The target is an S1 motif domain-containing protein from Gammaproteobacteria.

Target sequence: MIHIGQRNRLTIIDQTRSEYFLDGGSRYGDIPINKSSVLSAKVGQEVEVFLYIDDDGYLAATTTEPFVEVGQAAYLKVLAVEPEGAWLDWGLEAPLFLPRKEQQYRLETNRHCLIYVLYDEKQGLIASTYLNDFIKDFTEEFTQGQEVSILVAQETELGYKVIVNHRFWGILYQNEIFKPISKGETLTAYVKRLRTDHRLDVSLTPLGFAKVNNIVDDILAKLAANKGFLALSDKSSPELIYDTLGVSKKVYKQAIGTLFKQRRIIIEDNGIRLAAK

Starting minibinder sequence: RRSEEHKSFMKEFRALFAELRKALDSSDSSSDDDDEDGDDDNGGGNPEAEEIQKAFAPLFRAYYDKFFKAQ

The predicted pose of the binder on its target:
């Protein structure tokens, strides 16, 4: 089945000197693609292509991968703003259309916007800024620790709203952020928990294990390097802790709790100290 | 079924579109890190980007007319 605005694996069924023709079936017919864009191919082979609608309303194929497909969200540059809509750069030789009525807010050329790509039967392949029509607030589909892909959306007082697997809103809390991140960035993340209100919390590290384990060894190494003392206490600012260890204060507190229970450290008012044994 | 007129338009369109992308990539923009869901007082558009867009506006008009009016 052919999926407009997505990658398709299609059979080469004919050729000329300069072009191959892909099998679009009875509905779409023969779909041309330039031979120069297809490596080492023959009639009878399958090729993977992105299908879109060209300027005369017919299917076109490319081996170029766009920044985003139908059913996905992205942060795209605005190339132009016109009365009927805006044109976005999605990485192809032709722009992506964002209709005026799909614009929740005023757009400006050379700025970026968060959009979702859809195939509308009347307007074809379009973008929309009305993300809440496509990205759901609530879910029951995830398990704790599950690896996901996130698109960083707007910053909030709590951290960032993120789009999880192009389908669900999630929250990446400020205390879970241990490196600079930017709006529009795509990152690997992990389900921290599914809240009782069915909202997603995510983390940039696997469910605490790798970061806490690595940080325990790192703390011990820094203690050894500094004659058994590290000037970080539970009163130290999150910024100081991050600058010293590259982790959140919550992760730091978990790590020193572990080390204290193991009798590996002593907790003092002004820092932590390596225990004698 | 692709006419010579279609092939000529697409060749010209791709060339002009590549010029626009290159022009916008080389223009200075300081607004990328502050974009919110709603428009904010982050300042208006970049005047140089607006001038570049004006120069290429006929490209987008021609593409819109062919793509949406042919539909």
């Amino acid at each position: 089945m052919i999926h407009i605005g997505q990658r398709n694996r299609l059979t080469i069924i004919d050729q000329t000197r300069s072009e191959y023709f892909l099998d679009g079936g009875s509905r779409y017919g023969d779909i041309p693609i330039n031979k120069s864009s297809v490596l080492s191919a023959k009639v009878g082979q399958e090729v993977e292509v992105f299908l879109y609608i060209d300027d005369d309303g017919y299917l076109a194929a490319t081996t170029t991968e766009p920044f985003v497909e139908v059913g996905q969200a992205a942060y795209l540059k605005v190339l132009a703003v016109e009365p009927e809509g805006a044109w976005l750069d999605w990485g192809l030789e032709a722009p992506l259309f964002l209709p005026r009525k799909e614009q929740q807010y005023r757009l400006e050329t050379n700025r970026h916007c968060l959009i979702y790509v859809l195939y509308d039967e009347k307007q074809g392949l379009i973008a929309s800024t009305y993300l809440n029509d496509f990205i759901k607030d609530f879910t029951e589909e995830f398990t704790q620790g599950q690896e996901v892909s996130i698109l960083v959306a707007q910053e909030t007082e709590l951290g960032y709203k993120v789009i999880v697997n192009h389908r669900f809103w999630g929250i990446l809390y400020q205390n879970e952020i241990f490196k600079p991140i930017s709006k529009g960035e795509t990152l690997t993340a992990y389900v921290k928990r599914l809240r009782t209100d069915h909202r997603l919390d995510v983390s940039l590290t696997p469910l605490g294990f790798a970061k806490v384990n690595n940080i325990v060894d790192d703390i011990l190494a820094k203690l050894a390097a500094n004659k058994g003392f590290l000037a970080l206490s539970d009163k130290s600012s999150p910024e100081l802790i991050y600058d010293t260890l590259g982790v959140s204060k919550k992760v730091y507190k978990q790590a020193i709790g572990t080390l204290f229970k193991q009798r590996r450290i002593i907790i003092e008012d002004n820092g932590i100290r390596l225990a004698a044994k | 079924r692709r006419s010579e007129e279609h092939k000529s338009f697409m060749k010209e369109f791709r060339a002009l579109f590549a010029e626009l992308r290159k022009a916008l990539d080389s223009s200075d923009s300081s607004s990328d890190d502050d974009d919110e869901d709603g428009d904010d007082d982050n300042g208006g558009g970049n005047p140089e980007a607006e001038e570049i867009q004006k120069a290429f506006a006929p490209l987008f008009r021609a593409y819109y007319d062919k793509f949406f009016k042919a539909q």

Every structure and binding outcome here is computed, and none has been measured.

## Trial 1: Leucine at 17

With leucine in place of the binder's Phe17, predicted binding moves downward. From the first helix, phenylalanine rests against the target's Leu79, Glu93, Ala94 and Pro95. Leucine is also hydrophobic, but it yields no reliable model of the complex, which suggests that this patch needs the broad face of a ring. The starting design remains the running best.

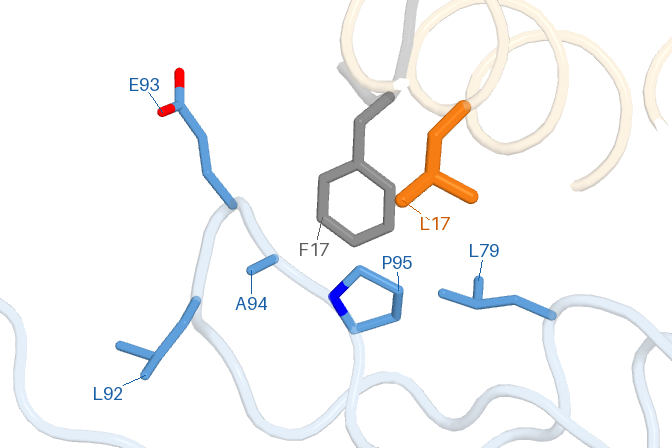
Leucine (orange) in place of Phe17 (gray), with target residues Leu79, Leu92, Glu93, Ala94 and Pro95 in blue. Throughout, dashed lines are the polar contacts of just the one model drawn; the discussion ignores those that don't recur across predictions.

## Trial 2: Tyrosine at 57

Predicted binding with tyrosine in place of Ala57 worsens. This alanine, in the binder's second helix, only grazes the target's Glu82. With tyrosine, the binder's placement becomes uncertain, perhaps because there is no room for a large ring. Alanine stays.

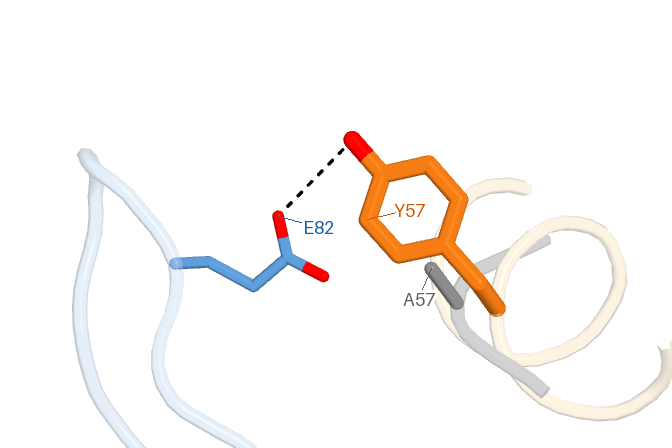
Tyrosine in place of Ala57, beside the target's Glu82.

## Trial 3: Histidine at 21

Relative to the running best, histidine in place of Arg21 weakens the modelled association. Arginine reaches from the first helix to form a salt bridge with the target's Asp89. Histidine is shorter and mostly uncharged, so it is probably a poor substitute, though the new complex is too uncertain to confirm that. The swap is dropped.

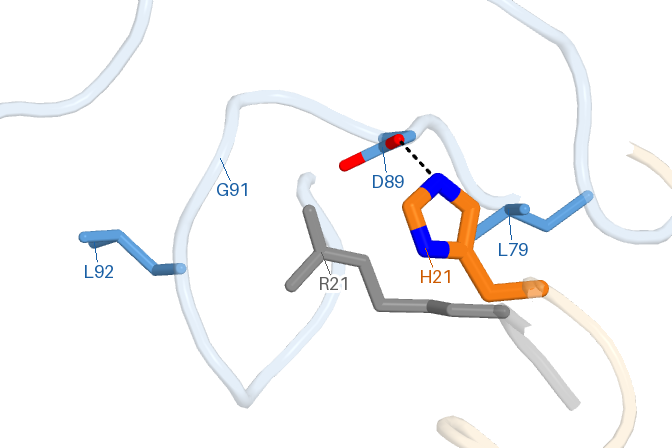
Histidine in place of Arg21, with the target's Leu79, Asp89, Gly91 and Leu92.

## Trial 4: Valine at 57

Expected affinity with valine in place of Ala57 is reduced. Alanine's faint contact with the target's Glu82 again gives way to an unreliable model. Since valine and tyrosine both do worse, the position may have little tolerance for added bulk. Alanine, which is also the better helix former, is kept.

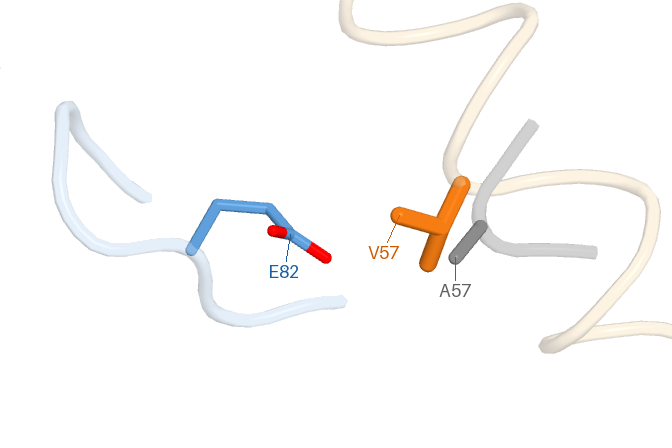
Valine in place of Ala57, beside the target's Glu82.

## Trial 5: Asparagine at 53

With asparagine in place of Gln53, predicted binding moves upward. In the second helix, glutamine lies against the target's Ala80 and Thr109 and hydrogen-bonds to Glu82 and the backbone of Val81. Asparagine keeps all of this and adds a hydrogen bond to Thr109, although the binder's Ala49 loses contact with the target's Asn110.

The same amide on a shorter side chain seems to fit these partners better. This design becomes the running best.

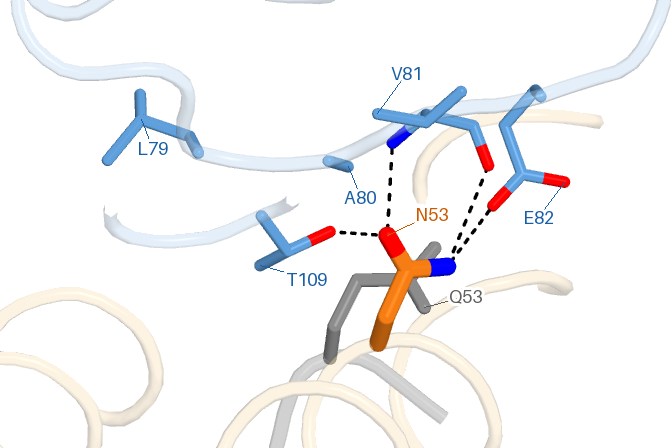
Asparagine in place of Gln53, with the target's Leu79, Ala80, Val81, Glu82 and Thr109.

## Trial 6: Leucine at 27

Computed binding with leucine in place of Ser27 improves. In the running best, this serine late in the first helix only brushes the target's Asn110, and leucine does the same.

The gains appear elsewhere. The binder's Asp28 forms a salt bridge with the target's Lys77, while the binder's Arg2 meets the target's Pro32 and hydrogen-bonds to its Leu59 backbone. Leucine favors a helix more than serine does and may steady this one, but its own contact does not explain the result. Leu27 is carried forward with Asn53.

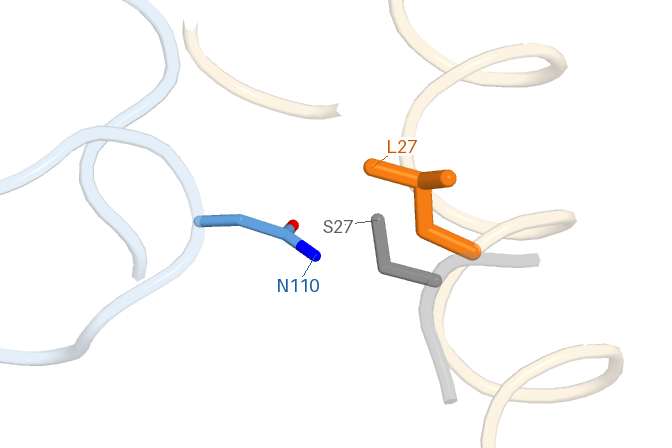
Leucine in place of Ser27, near the target's Asn110.

## Trial 7: Tyrosine at 67

Relative to the running best, tyrosine in place of Phe67 leaves the predicted association about the same. This second-helix ring sits against the target's Ile53 and Asp54. Tyrosine retains those contacts, adds packing and a backbone hydrogen bond with the target's Asp55, and bonds to the target backbone at Gln123 and Leu125.

Elsewhere, the binder's His6 and Asp40 gain contacts while its Arg2 and Leu24 lose some. These changes may cancel, and a new hydrogen bond often just replaces one with water. Phenylalanine stays.

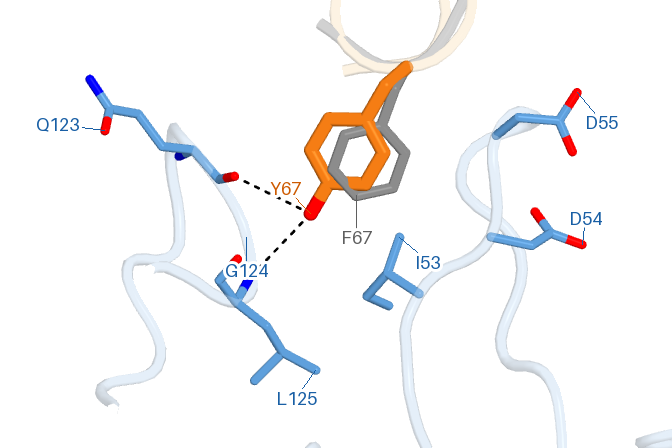
Tyrosine in place of Phe67, with the target's Ile53 to Asp55 and Gln123 to Leu125.

## Trial 8: Glycine at 35

Expected affinity with glycine in place of Asp35 is essentially unchanged. The position lies in the long acidic loop between the binder's helices, and neither residue makes lasting contact with the target. Removing a charge there appears to matter little, and the swap is not kept.

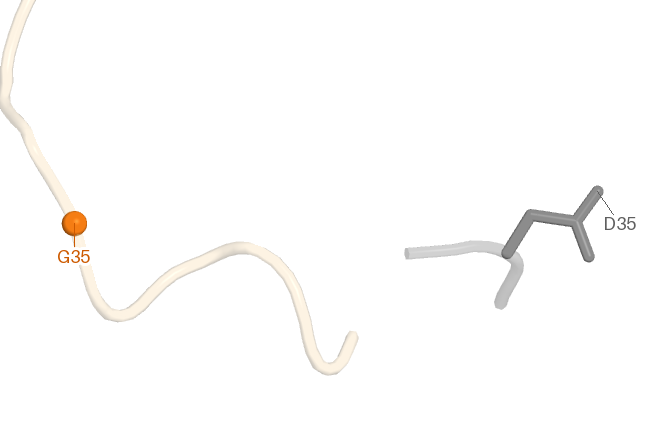
Glycine in place of Asp35, with the old binder overlaid on the new pose and no target residue close enough to draw.

## Trial 9: Arginine at 20

With arginine in place of Leu20, predicted binding moves sharply downward. Leucine, in the first helix, makes only glancing contact with the target's Leu79, yet the arginine version cannot be placed with confidence. A long, charged side chain may be hard to accommodate beside that hydrophobic residue. The running best is unchanged.

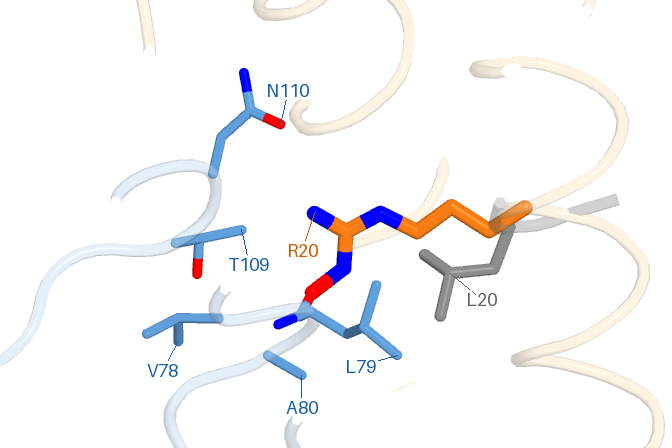
Arginine in place of Leu20, with the target's Val78, Leu79, Ala80, Thr109 and Asn110.

## Trial 10: Leucine at 17, revisited

Modelled binding with leucine in place of Phe17, now alongside Leu27 and Asn53, worsens greatly. Where phenylalanine spans the target's Leu79, Glu93, Ala94 and Pro95, leucine reaches only Pro95. The binder's Asn53 also slips off the target's Ala80, and the binder's Arg2 loses the target's Pro32 and Leu59.

This supports the idea that leucine is too small to cover the patch. Phenylalanine is retained.

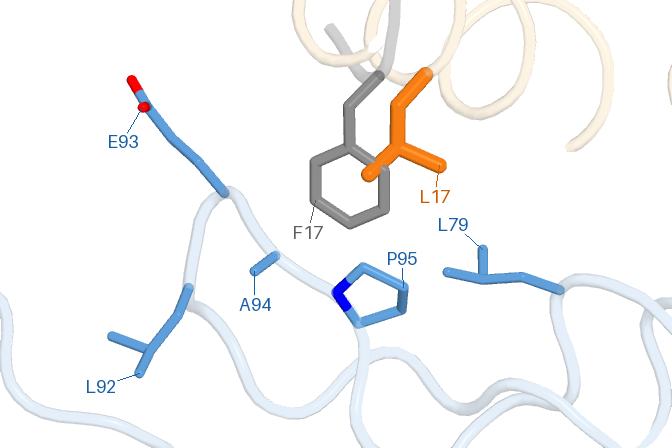
Leucine in place of Phe17, with the target's Leu79 and Leu92 to Pro95.

## Trial 11: Asparagine at 24

Relative to the running best, asparagine in place of Leu24 severely weakens the predicted association. This first-helix leucine nestles against the target's Leu79, Thr109 and Asn110. Asparagine gives no dependable complex to inspect, but a small polar amide is unlikely to replace that hydrophobic packing. The swap is discarded.

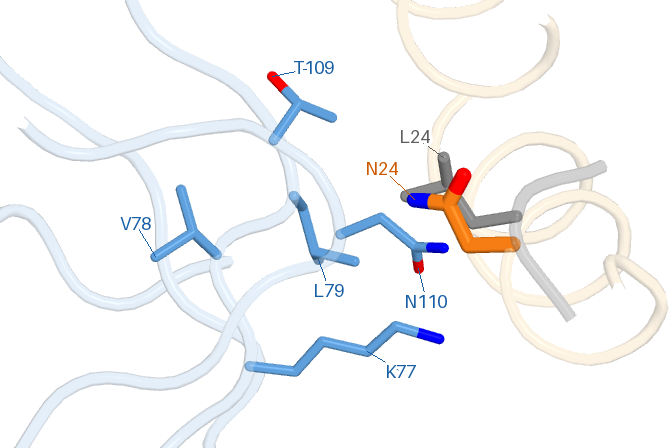
Asparagine in place of Leu24, with the target's Lys77, Val78, Leu79, Thr109 and Asn110.

## Trial 12: Asparagine at 20

Expected affinity with asparagine in place of Leu20 is improved. Both side chains merely skim the target's Leu79, so the contacts do not explain the gain. Taken with the arginine result, it suggests that the position accepts polarity but not extra length or positive charge. Asn20 joins Leu27 and Asn53 in the running best.

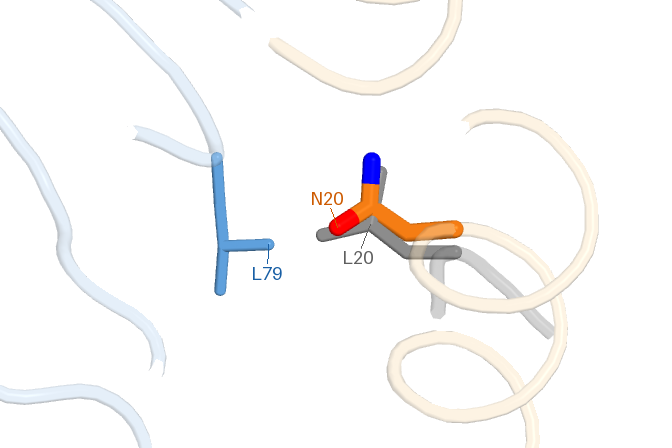
Asparagine in place of Leu20, near the target's Leu79.

## Trial 13: Arginine at 7

With arginine in place of Lys7, computed binding moves downward. Early in the first helix, lysine forms a salt bridge with the target's Glu19. Arginine has the same charge but finds no stable partner. The binder's Arg1 also loses the target's Asp14 and Phe21, and its Arg2 loses the target's Pro32.

Extra packing by the binder's Phe13 and Phe68 apparently does not compensate. Side-chain shape may matter as well as charge here, and lysine stays.

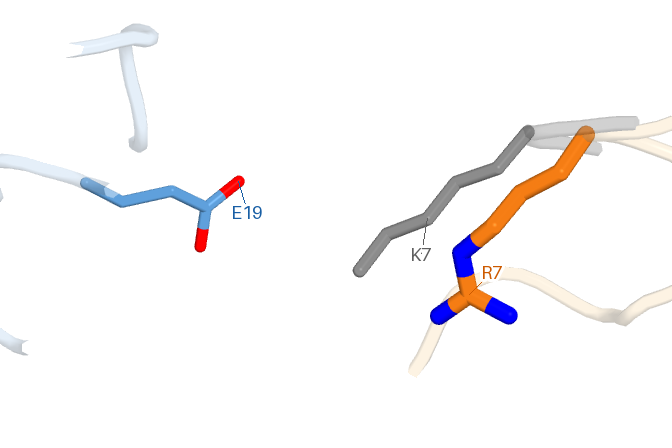
Arginine in place of Lys7, with the target's Glu19.

## Trial 14: Methionine at 24

Predicted binding with methionine in place of Leu24 worsens. Methionine preserves the packing against the target's Leu79, Thr109 and Asn110 and also reaches its Lys77, while a backbone hydrogen bond shifts from Asn110 to Lys77. The binder's Phe13, Arg21 and Leu27 gain packing too.

The contacts therefore offer no clear reason for the decline. Leucine's compact hydrophobic shape may suit the site better than either flexible methionine or polar asparagine, and it is kept.

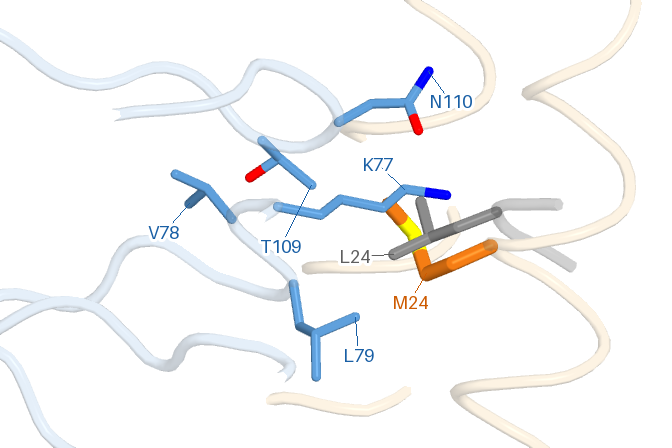
Methionine in place of Leu24, with the target's Lys77, Val78, Leu79, Thr109 and Asn110.

## Trial 15: Aspartate at 36

Relative to the running best, aspartate in place of Glu36 hardly alters the modelled association. This loop glutamate has no regular partner on the target, and aspartate only grazes the target's Tyr105. The salt bridge from the binder's Lys66 to the target's Asp55 drops out of the model without evident cost. The swap, which preserves the loop's charge, is not carried forward.

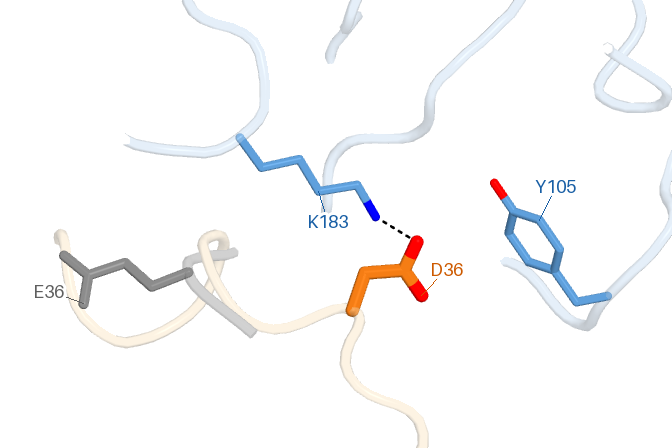
Aspartate in place of Glu36, with the old binder overlaid on the new pose and the target's Tyr105 and Lys183 drawn.

## Trial 16: Glutamate at 66

Expected affinity with glutamate in place of Lys66 is greatly reduced. From the second helix, lysine pairs with the target's Asp55, whereas glutamate makes no lasting contact. The binder's Arg1 and Arg2 lose contacts as well, though its Met10 gains one with Asp55.

The same bridge vanishes harmlessly in the previous trial, so the likelier problem is repulsion between the new negative charge and the target's acidic stretch from Asp54 to Asp56. Lysine stays.

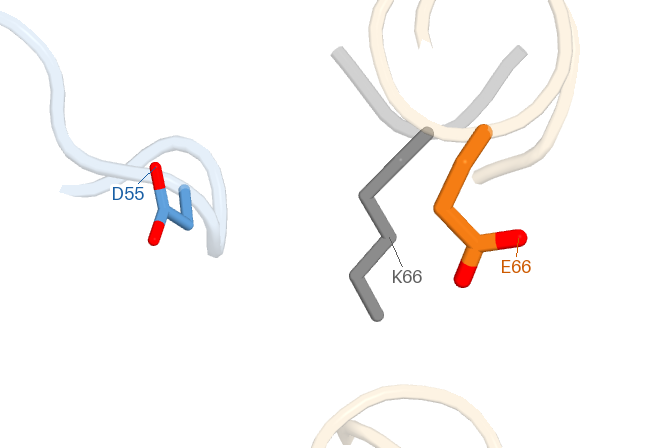
Glutamate in place of Lys66, with the target's Asp55.

## Trial 17: Proline at 40

With proline in place of Asp40, predicted binding moves in no clear direction. Aspartate has no steady hold on the target, and proline just brushes the target's Arg106. The loop seems to tolerate a stiffer backbone without benefiting from it, so the running best stands.

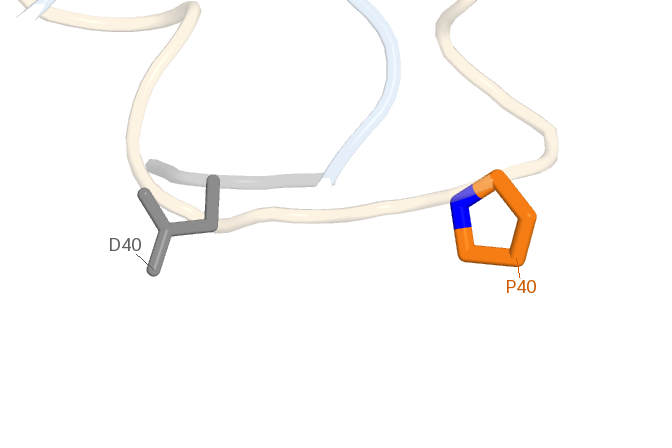
Proline in place of Asp40, with the old binder overlaid on the new pose and no target residue close enough to draw.

## The resulting design

The best design overall has asparagine in place of Leu20, leucine in place of Ser27 and asparagine in place of Gln53. It is predicted to bind far better than the starting design, and its interface is modelled with confidence.

Final sequence: RRSEEHKSFMKEFRALFAENRKALDSLDSSSDDDDEDGDDDNGGGNPEAEEINKAFAPLFRAYYDKFFKAQ

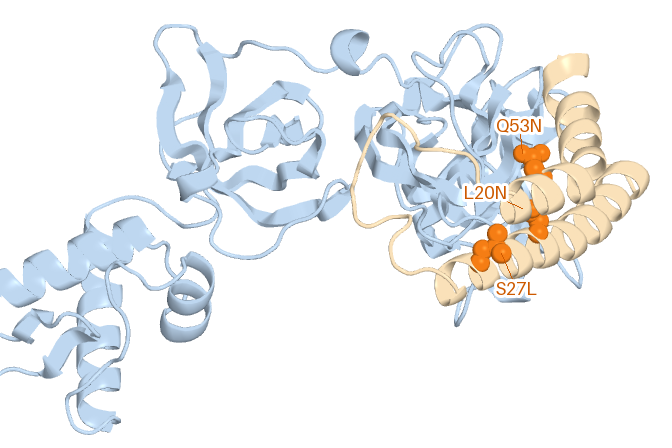
The whole final complex, with the target in pale blue, the binder in pale orange and the side chains that differ from the start as orange spheres.

## What this target wants

The predictions favor a hydrophobic center built from both binder helices. On the first, Phe17 covers the target's Leu79 and Glu93 to Pro95, while Leu24 fits against the target's Leu79, Thr109 and Asn110. On the second, Phe60, Tyr63, Tyr64 and Phe68 gather around the target's Trp87, although no swap tests them. Binder position 67 does about as well with phenylalanine or tyrosine.

Around that center, the models favor polar side chains with suitable reach and charge. The binder's Asn53 hydrogen-bonds to the target's Val81, Glu82 and Thr109. Lysines at binder positions 7 and 66 meet the target's Glu19 and Asp55, and aspartates at 25 and 28 meet its Lys77. Elsewhere in the binder, arginine is preferred to histidine at 21, and Asn20 and Leu27 help despite scant contact. The loop swaps at 35, 36 and 40 make little difference.

In the binder, the predictions argue against trading the ring at 17 for leucine, replacing Leu24 with asparagine or methionine, enlarging Ala57, putting arginine at 7 or 20, and placing a negative charge at 66.